The target was the AraC family transcriptional regulator (mar-sox-rob regulon activator) from Enterobacterales.

Target sequence: MQKEIIISLTEWIDQNLGNNLSIDEVAAKSGYSKWHLQRMFRAMTRQTLGDYIRDRRLAKAAEALCVSQRPVFDIALQYGYESQQTFSRVFRRKFDLTPTAYRHSQRCRPVPAFSNVGSLS

Starting nanobody, numbered sequentially along the chain: EVQLVESGGRLVRTGGSLRLSCAASGFTFDIFGMGWFRQAPGKEREVVAAISKDGKKTWHADFVKGRFTISRDNAKNTVYLQMNSLKPEDTAVYYCAALLPRFTYRPLGGANYWGQGTQVTVSS

All structures and binding outcomes here were computed, and none was measured.

The first variant changed the binder's threonine 28 to tyrosine, phenylalanine 32 to glutamine, proline 101 to tyrosine and tyrosine 113 to glutamine. Predicted affinity fell sharply, leaving the starting design as the incumbent. Pro101 had rested against target Thr10, Asp14 and Arg56, while the other three had held target Met44 to Arg46 through packing and hydrogen bonds. No reliable pose emerged, so the damage could not be traced to either patch.

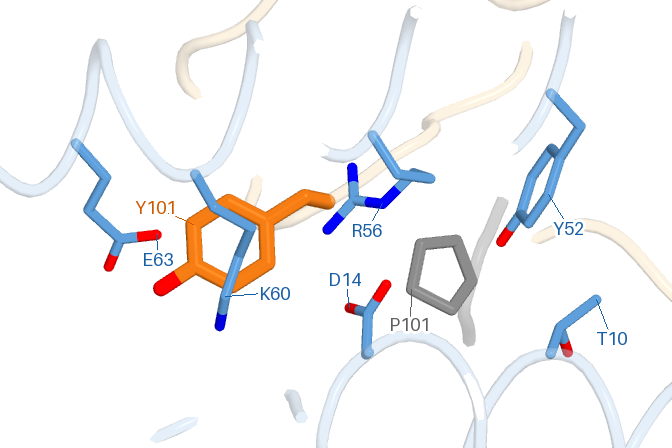
Proline 101 to tyrosine, with the old side chain gray, the new one orange, and target residues including Thr10, Asp14 and Arg56 blue. Dashes in these pictures mark polar contacts in a single prediction; a bond that most other predictions lack is treated as absent in the text.

With phenylalanine 27 to leucine, leucine 100 to arginine, arginine 106 to leucine and tyrosine 113 to phenylalanine, modelled binding was much weaker than in the incumbent. Leu100 had nestled among target Thr10, Thr45 and Tyr52, and Tyr113 had hydrogen-bonded to the target backbone at Thr45 and Arg46. The new pose was uncertain, but burying a charge and removing a hydroxyl were both plausible costs.

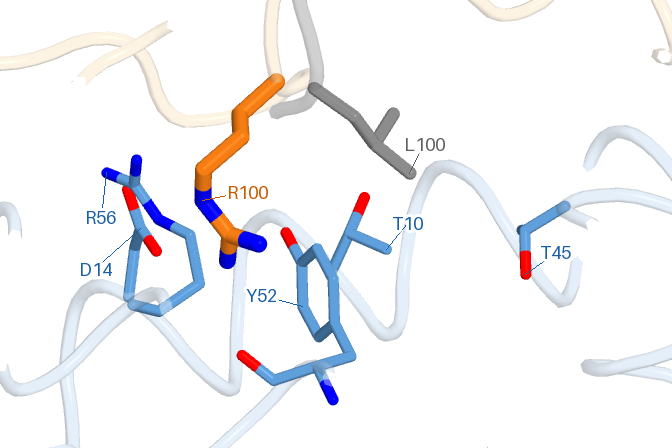
Leucine 100 to arginine, beside target Thr10, Thr45 and Tyr52.

Changing phenylalanine 27 to leucine, tryptophan 59 to valine, proline 101 to threonine and phenylalanine 103 to isoleucine hardly altered predicted binding, and the incumbent stayed. Val59 kept target Phe114 and added Ala113 and Val117, Thr101 lay against target Tyr52 and Arg56, and position 103 traded target Leu120 for Phe114. Binder positions 100 and 101 both lost target Thr10, so gains and losses may have cancelled.

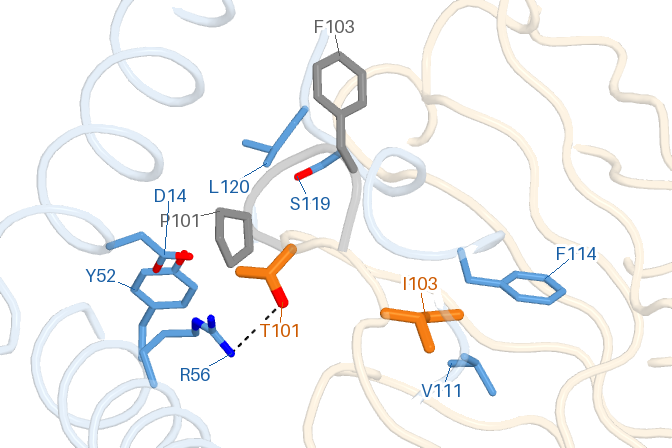
Proline 101 to threonine and phenylalanine 103 to isoleucine, with target Tyr52, Arg56, Phe114 and Leu120.

Computed affinity after arginine 102 to lysine and phenylalanine 103 to tryptophan stood about level with the incumbent's, and neither edit was kept. The pose shifted, and position 102 exchanged its salt bridge to target Glu11 for contact with Glu11 and Asp14 and a backbone hydrogen bond to Arg56. Trp103 leaned on target Arg56 instead of Leu120, suggesting that this part of CDR3 had comparable ways to sit.

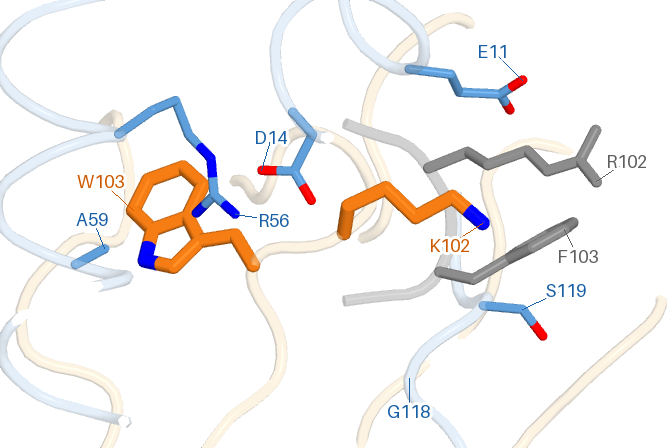
Arginine 102 to lysine and phenylalanine 103 to tryptophan, near target Glu11, Asp14 and Arg56.

The prediction for phenylalanine 27 to tyrosine with threonine 58 to aspartate placed the variant far below the incumbent. Phe27 had only grazed target Met44 and Arg46, and Thr58 had made no lasting contact. Those contacts did not explain the loss, and the variant had no dependable pose.

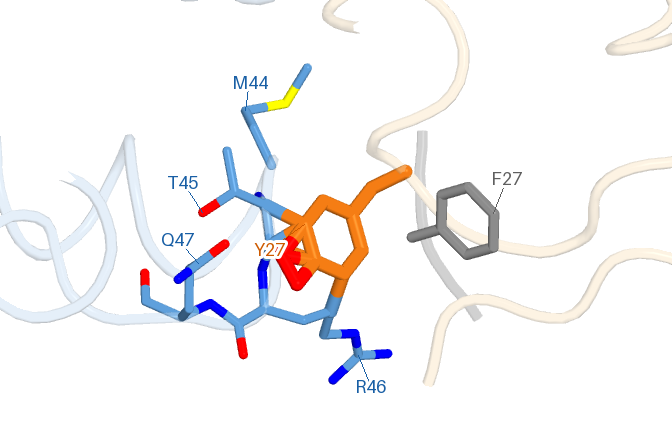
Phenylalanine 27 to tyrosine, alongside target Met44 to Gln47.

Expected affinity after isoleucine 31 to valine and leucine 100 to isoleucine was greatly reduced. Ile31 had fitted against target Lys3, Ile7 and Met44, and Leu100 against target Thr10, Thr45 and Tyr52. The variant could not be placed with confidence. Both edits preserved hydrophobic character, so side-chain length or branching probably mattered at one or both sites.

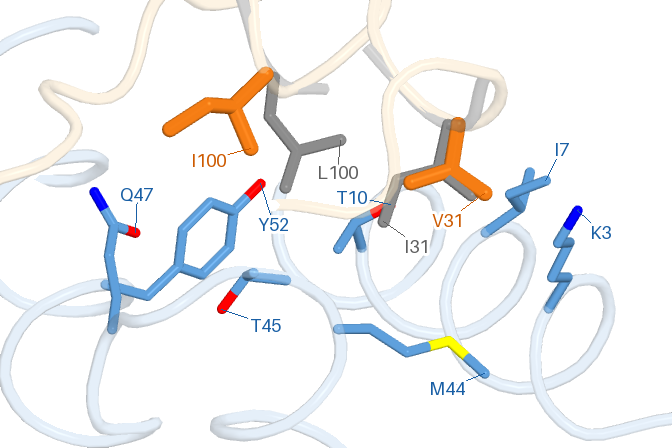
Isoleucine 31 to valine and leucine 100 to isoleucine, among target Ile7, Thr10, Met44 and Tyr52.

In the variant carrying threonine 28 to arginine and asparagine 112 to leucine, predicted binding was far weaker than in the incumbent. Thr28 had touched target Lys3 and Met44, and Asn112 had hydrogen-bonded to target Gln47. Arginine might have repelled the lysine, and a leucine side chain could not supply that bond, though no trustworthy pose was available to check either idea.

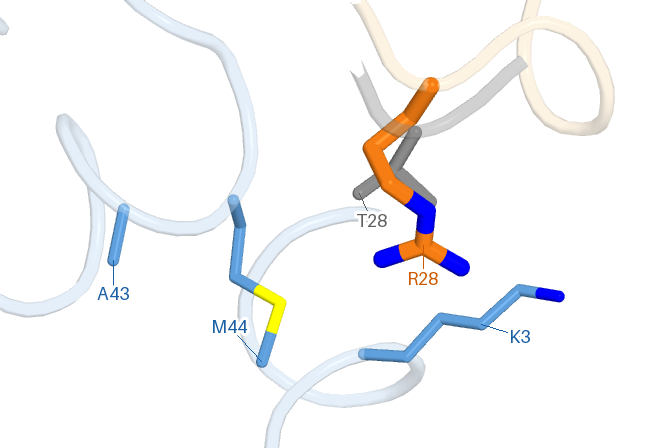
Threonine 28 to arginine, near target Lys3, Ala43 and Met44.

Changing isoleucine 31 to glutamine and lysine 53 to leucine cut modelled binding severely. Both original residues had pressed against target Ile7, with Ile31 also reaching target Lys3 and Met44. The new geometry was unresolved, but a polar amide may have suited this largely hydrophobic patch poorly.

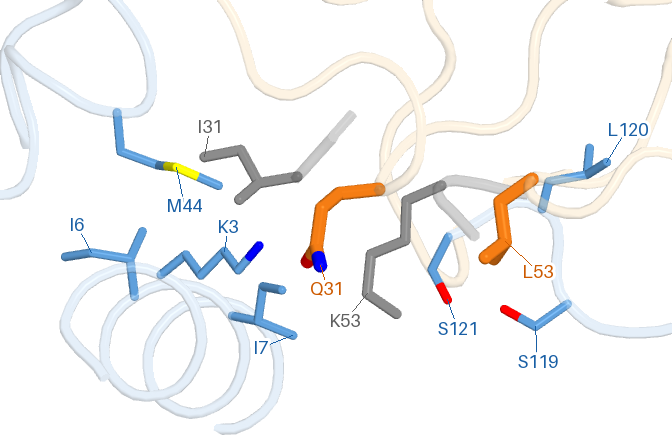
Isoleucine 31 to glutamine and lysine 53 to leucine, with target Lys3, Ile7 and Met44.

Predicted affinity after threonine 58 to glutamate and glycine 110 to arginine stood far below the incumbent's. Thr58 had no regular partner, and Gly110 had merely brushed target Arg56. A bulky positive residue near that arginine could have been unfavorable, but without a convincing pose this remained a guess.

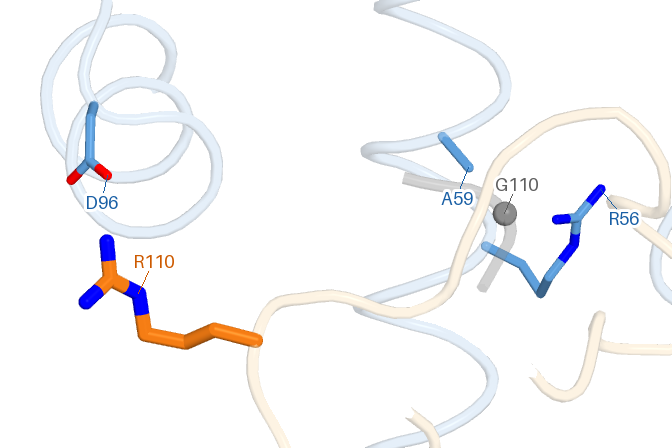
Glycine 110 to arginine, beside target Arg56, Ala59 and Asp96.

The calculation put threonine 28 to asparagine, aspartate 30 to arginine, alanine 50 to tyrosine and threonine 58 to glutamate, taken together, far behind the incumbent. Asp30 had formed a salt bridge with target Lys3, making charge reversal a likely cost, and tyrosine may have crowded the space where Ala50 had skimmed target Leu120. The pose was again unreliable. Every variant with an acidic residue at binder position 58 had fared badly, though always alongside other edits.

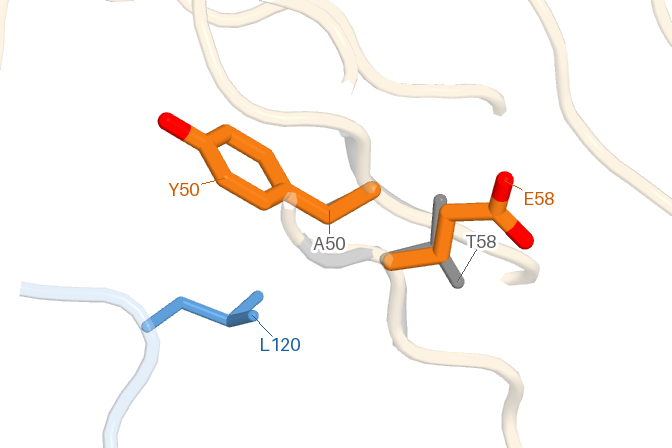
Alanine 50 to tyrosine and threonine 58 to glutamate, with target Leu120.

Computed affinity after threonine 28 to tryptophan and lysine 57 to glutamine dropped steeply. Thr28 had sat against target Lys3 and Met44, sharing a backbone hydrogen bond with the latter, whereas Lys57 had only grazed target Ser119 to Ser121. A large indole might have disturbed that close backbone approach, but no firm pose was found to confirm it.

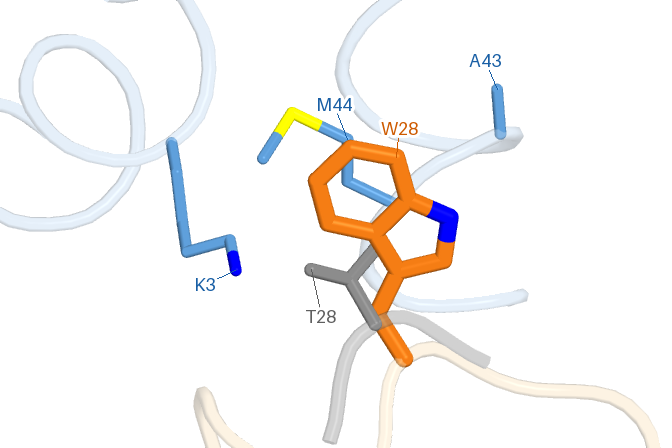
Threonine 28 to tryptophan, near target Lys3, Ala43 and Met44.

In the variant with lysine 53 to arginine and lysine 56 to glycine, predicted binding was stronger, and it became the incumbent. Arg53 retained target Ile7, reached Ser121 and formed a salt bridge with Glu4, while binder Pro107 gained contact with target Phe114. Position 56 had no lasting partner before or after. Arginine's longer reach offered a reasonable explanation, although the two edits were not separated.

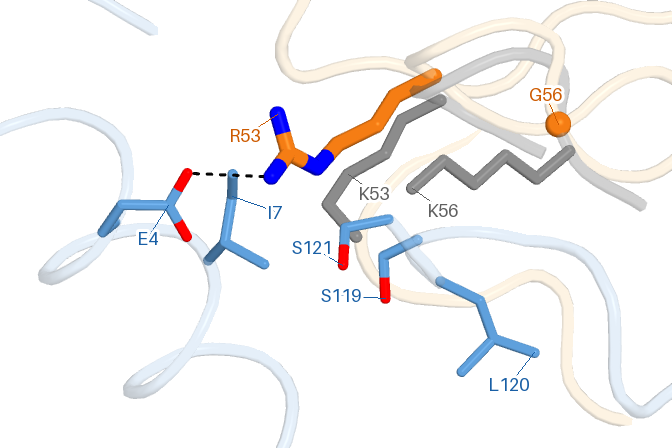
Lysine 53 to arginine and lysine 56 to glycine, with target Glu4, Ile7 and Ser121.

Changing glycine 26 to threonine and phenylalanine 32 to glutamate greatly reduced expected binding, and neither edit was kept. Gly26 had made only glancing contact with target Arg46, while Phe32 had rested on target Thr45. The pose was uncertain, but this loss and the earlier one involving glutamine at position 32 were both consistent with a preference for a nonpolar ring there.

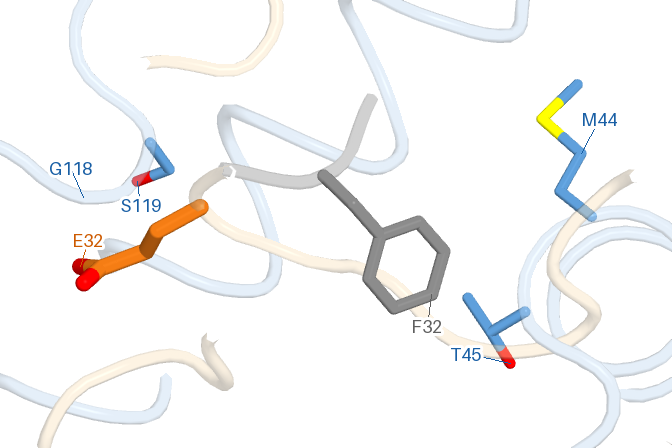
Phenylalanine 32 to glutamate, beside target Met44 and Thr45.

Modelled affinity after tyrosine 105 to aspartate and alanine 111 to valine stood above the incumbent's, and both edits were carried forward. Tyr105 had leaned on target Glu63. Asp105 instead lay against target Pro110 and shared a backbone hydrogen bond with target Val111, while the binder's own position 111 made no consistent contact in either design. The hold on the target's loop may have outweighed the cost of placing a negative charge near target Glu63, though neither edit was tested alone.

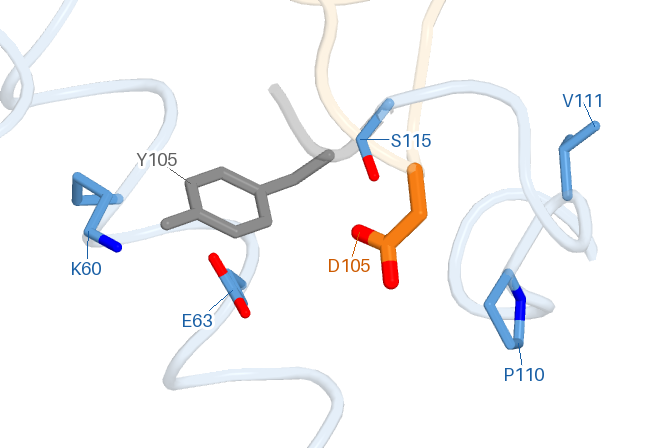
Tyrosine 105 to aspartate, with target Glu63, Pro110 and Val111.

The prediction for arginine 102 to glycine with glycine 109 to isoleucine placed the variant far below the incumbent. Gly109 had scarcely reached the target, and Ile109 settled against target Ala59, Ala62, Phe95 and Tyr102. Despite that and other gains, binder Val47, Trp59 and Leu100 lost their contacts with target Val111, Val117 and Thr10, respectively. Arg102 had only brushed target Glu11 and Gly118 in this incumbent, and Gly102 was as loosely engaged with target Asp14 and Arg56. Direct contacts thus explained little, though glycine may have loosened CDR3 or removed a useful positive charge.

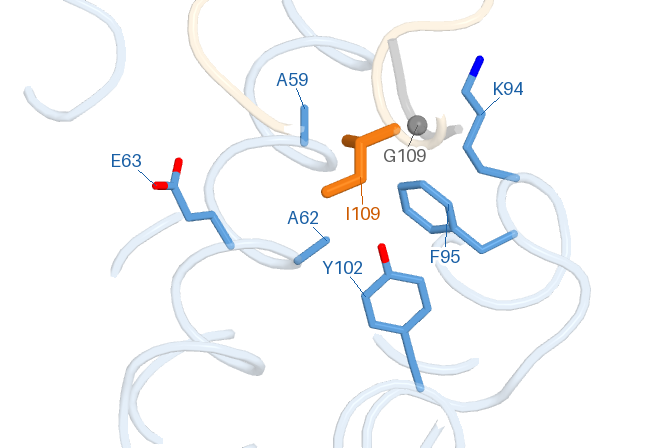
Glycine 109 to isoleucine, among target Ala59, Ala62, Phe95 and Tyr102.

Predicted affinity after glycine 33 to tyrosine, arginine 53 to histidine, proline 101 to glycine and glycine 109 to isoleucine improved, and all four edits were kept. Ile109 again fitted against target Ala59, Ala62 and Tyr102, a surface suited to a branched hydrocarbon. His53 preserved the contact with target Ile7, Tyr33 found no regular partner, and Gly101 only skimmed target Thr10, where proline had pressed closely. Binder Trp59 lost target Val111, and binder Phe103 lost target Phe114 and Val117. Ile109 was a plausible source of the gain, but its presence in the previous variant showed that the outcome depended on the accompanying edits.

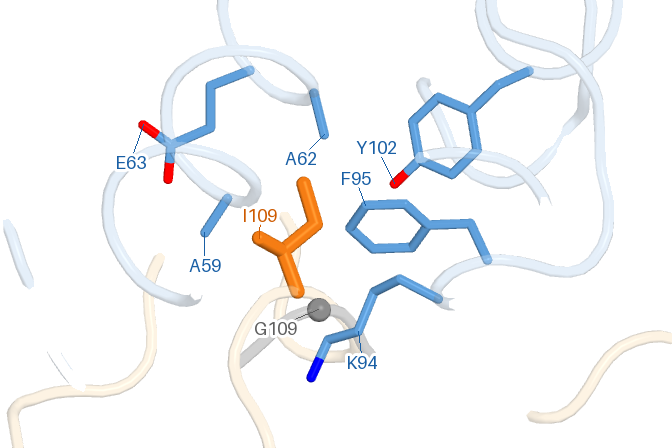
Glycine 109 to isoleucine, beside target Ala59, Ala62 and Tyr102.

That variant was the best overall, with a confidently modelled interface and predicted binding far better than at the start. It differed from the starting nanobody in carrying Tyr33, His53, Gly56, Gly101, Asp105, Ile109 and Val111.

Final sequence: EVQLVESGGRLVRTGGSLRLSCAASGFTFDIFYMGWFRQAPGKEREVVAAISHDGGKTWHADFVKGRFTISRDNAKNTVYLQMNSLKPEDTAVYYCAALLGRFTDRPLIGVNYWGQGTQVTVSS

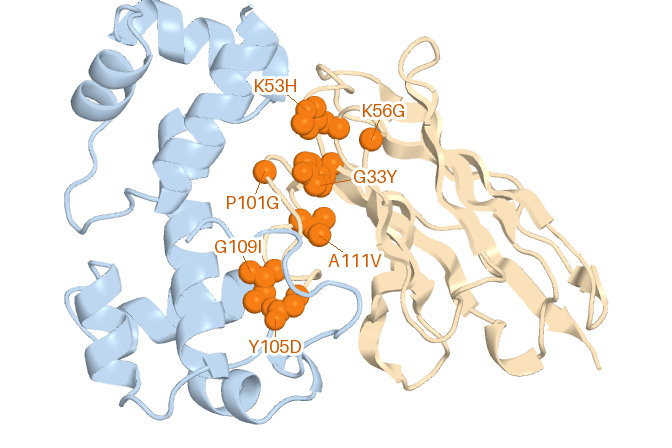
The final complex, with the target pale blue, the binder pale orange, and side chains that differ from the start as orange spheres.

The predictions favored a binder that preserved its fit around target Lys3, Ile7, Met44, Thr45 and Tyr52. On the binder, that meant a compact threonine at 28, an acidic residue at 30, isoleucine at 31, phenylalanine at 32, leucine at 100 and a hydrogen-bonding tyrosine at 113. A positive residue at 102 suited the neighborhood of target Glu11, while positions 53, 101 and 103 accepted several side chains.

The favored design added a hydrophobic side chain at 109 against target Ala59, Ala62 and Tyr102, and held the target's loop from Cys108 to Val117 through binder Val47, Ala50, Trp59, Asp105, Arg106 and Pro107. The predictions argued against polar replacements at 31, 32 or 100, bulk at 28, charge reversal at 30, an acid at 58 and glycine at 102. Because every variant combined edits, each of these preferences remained an inference.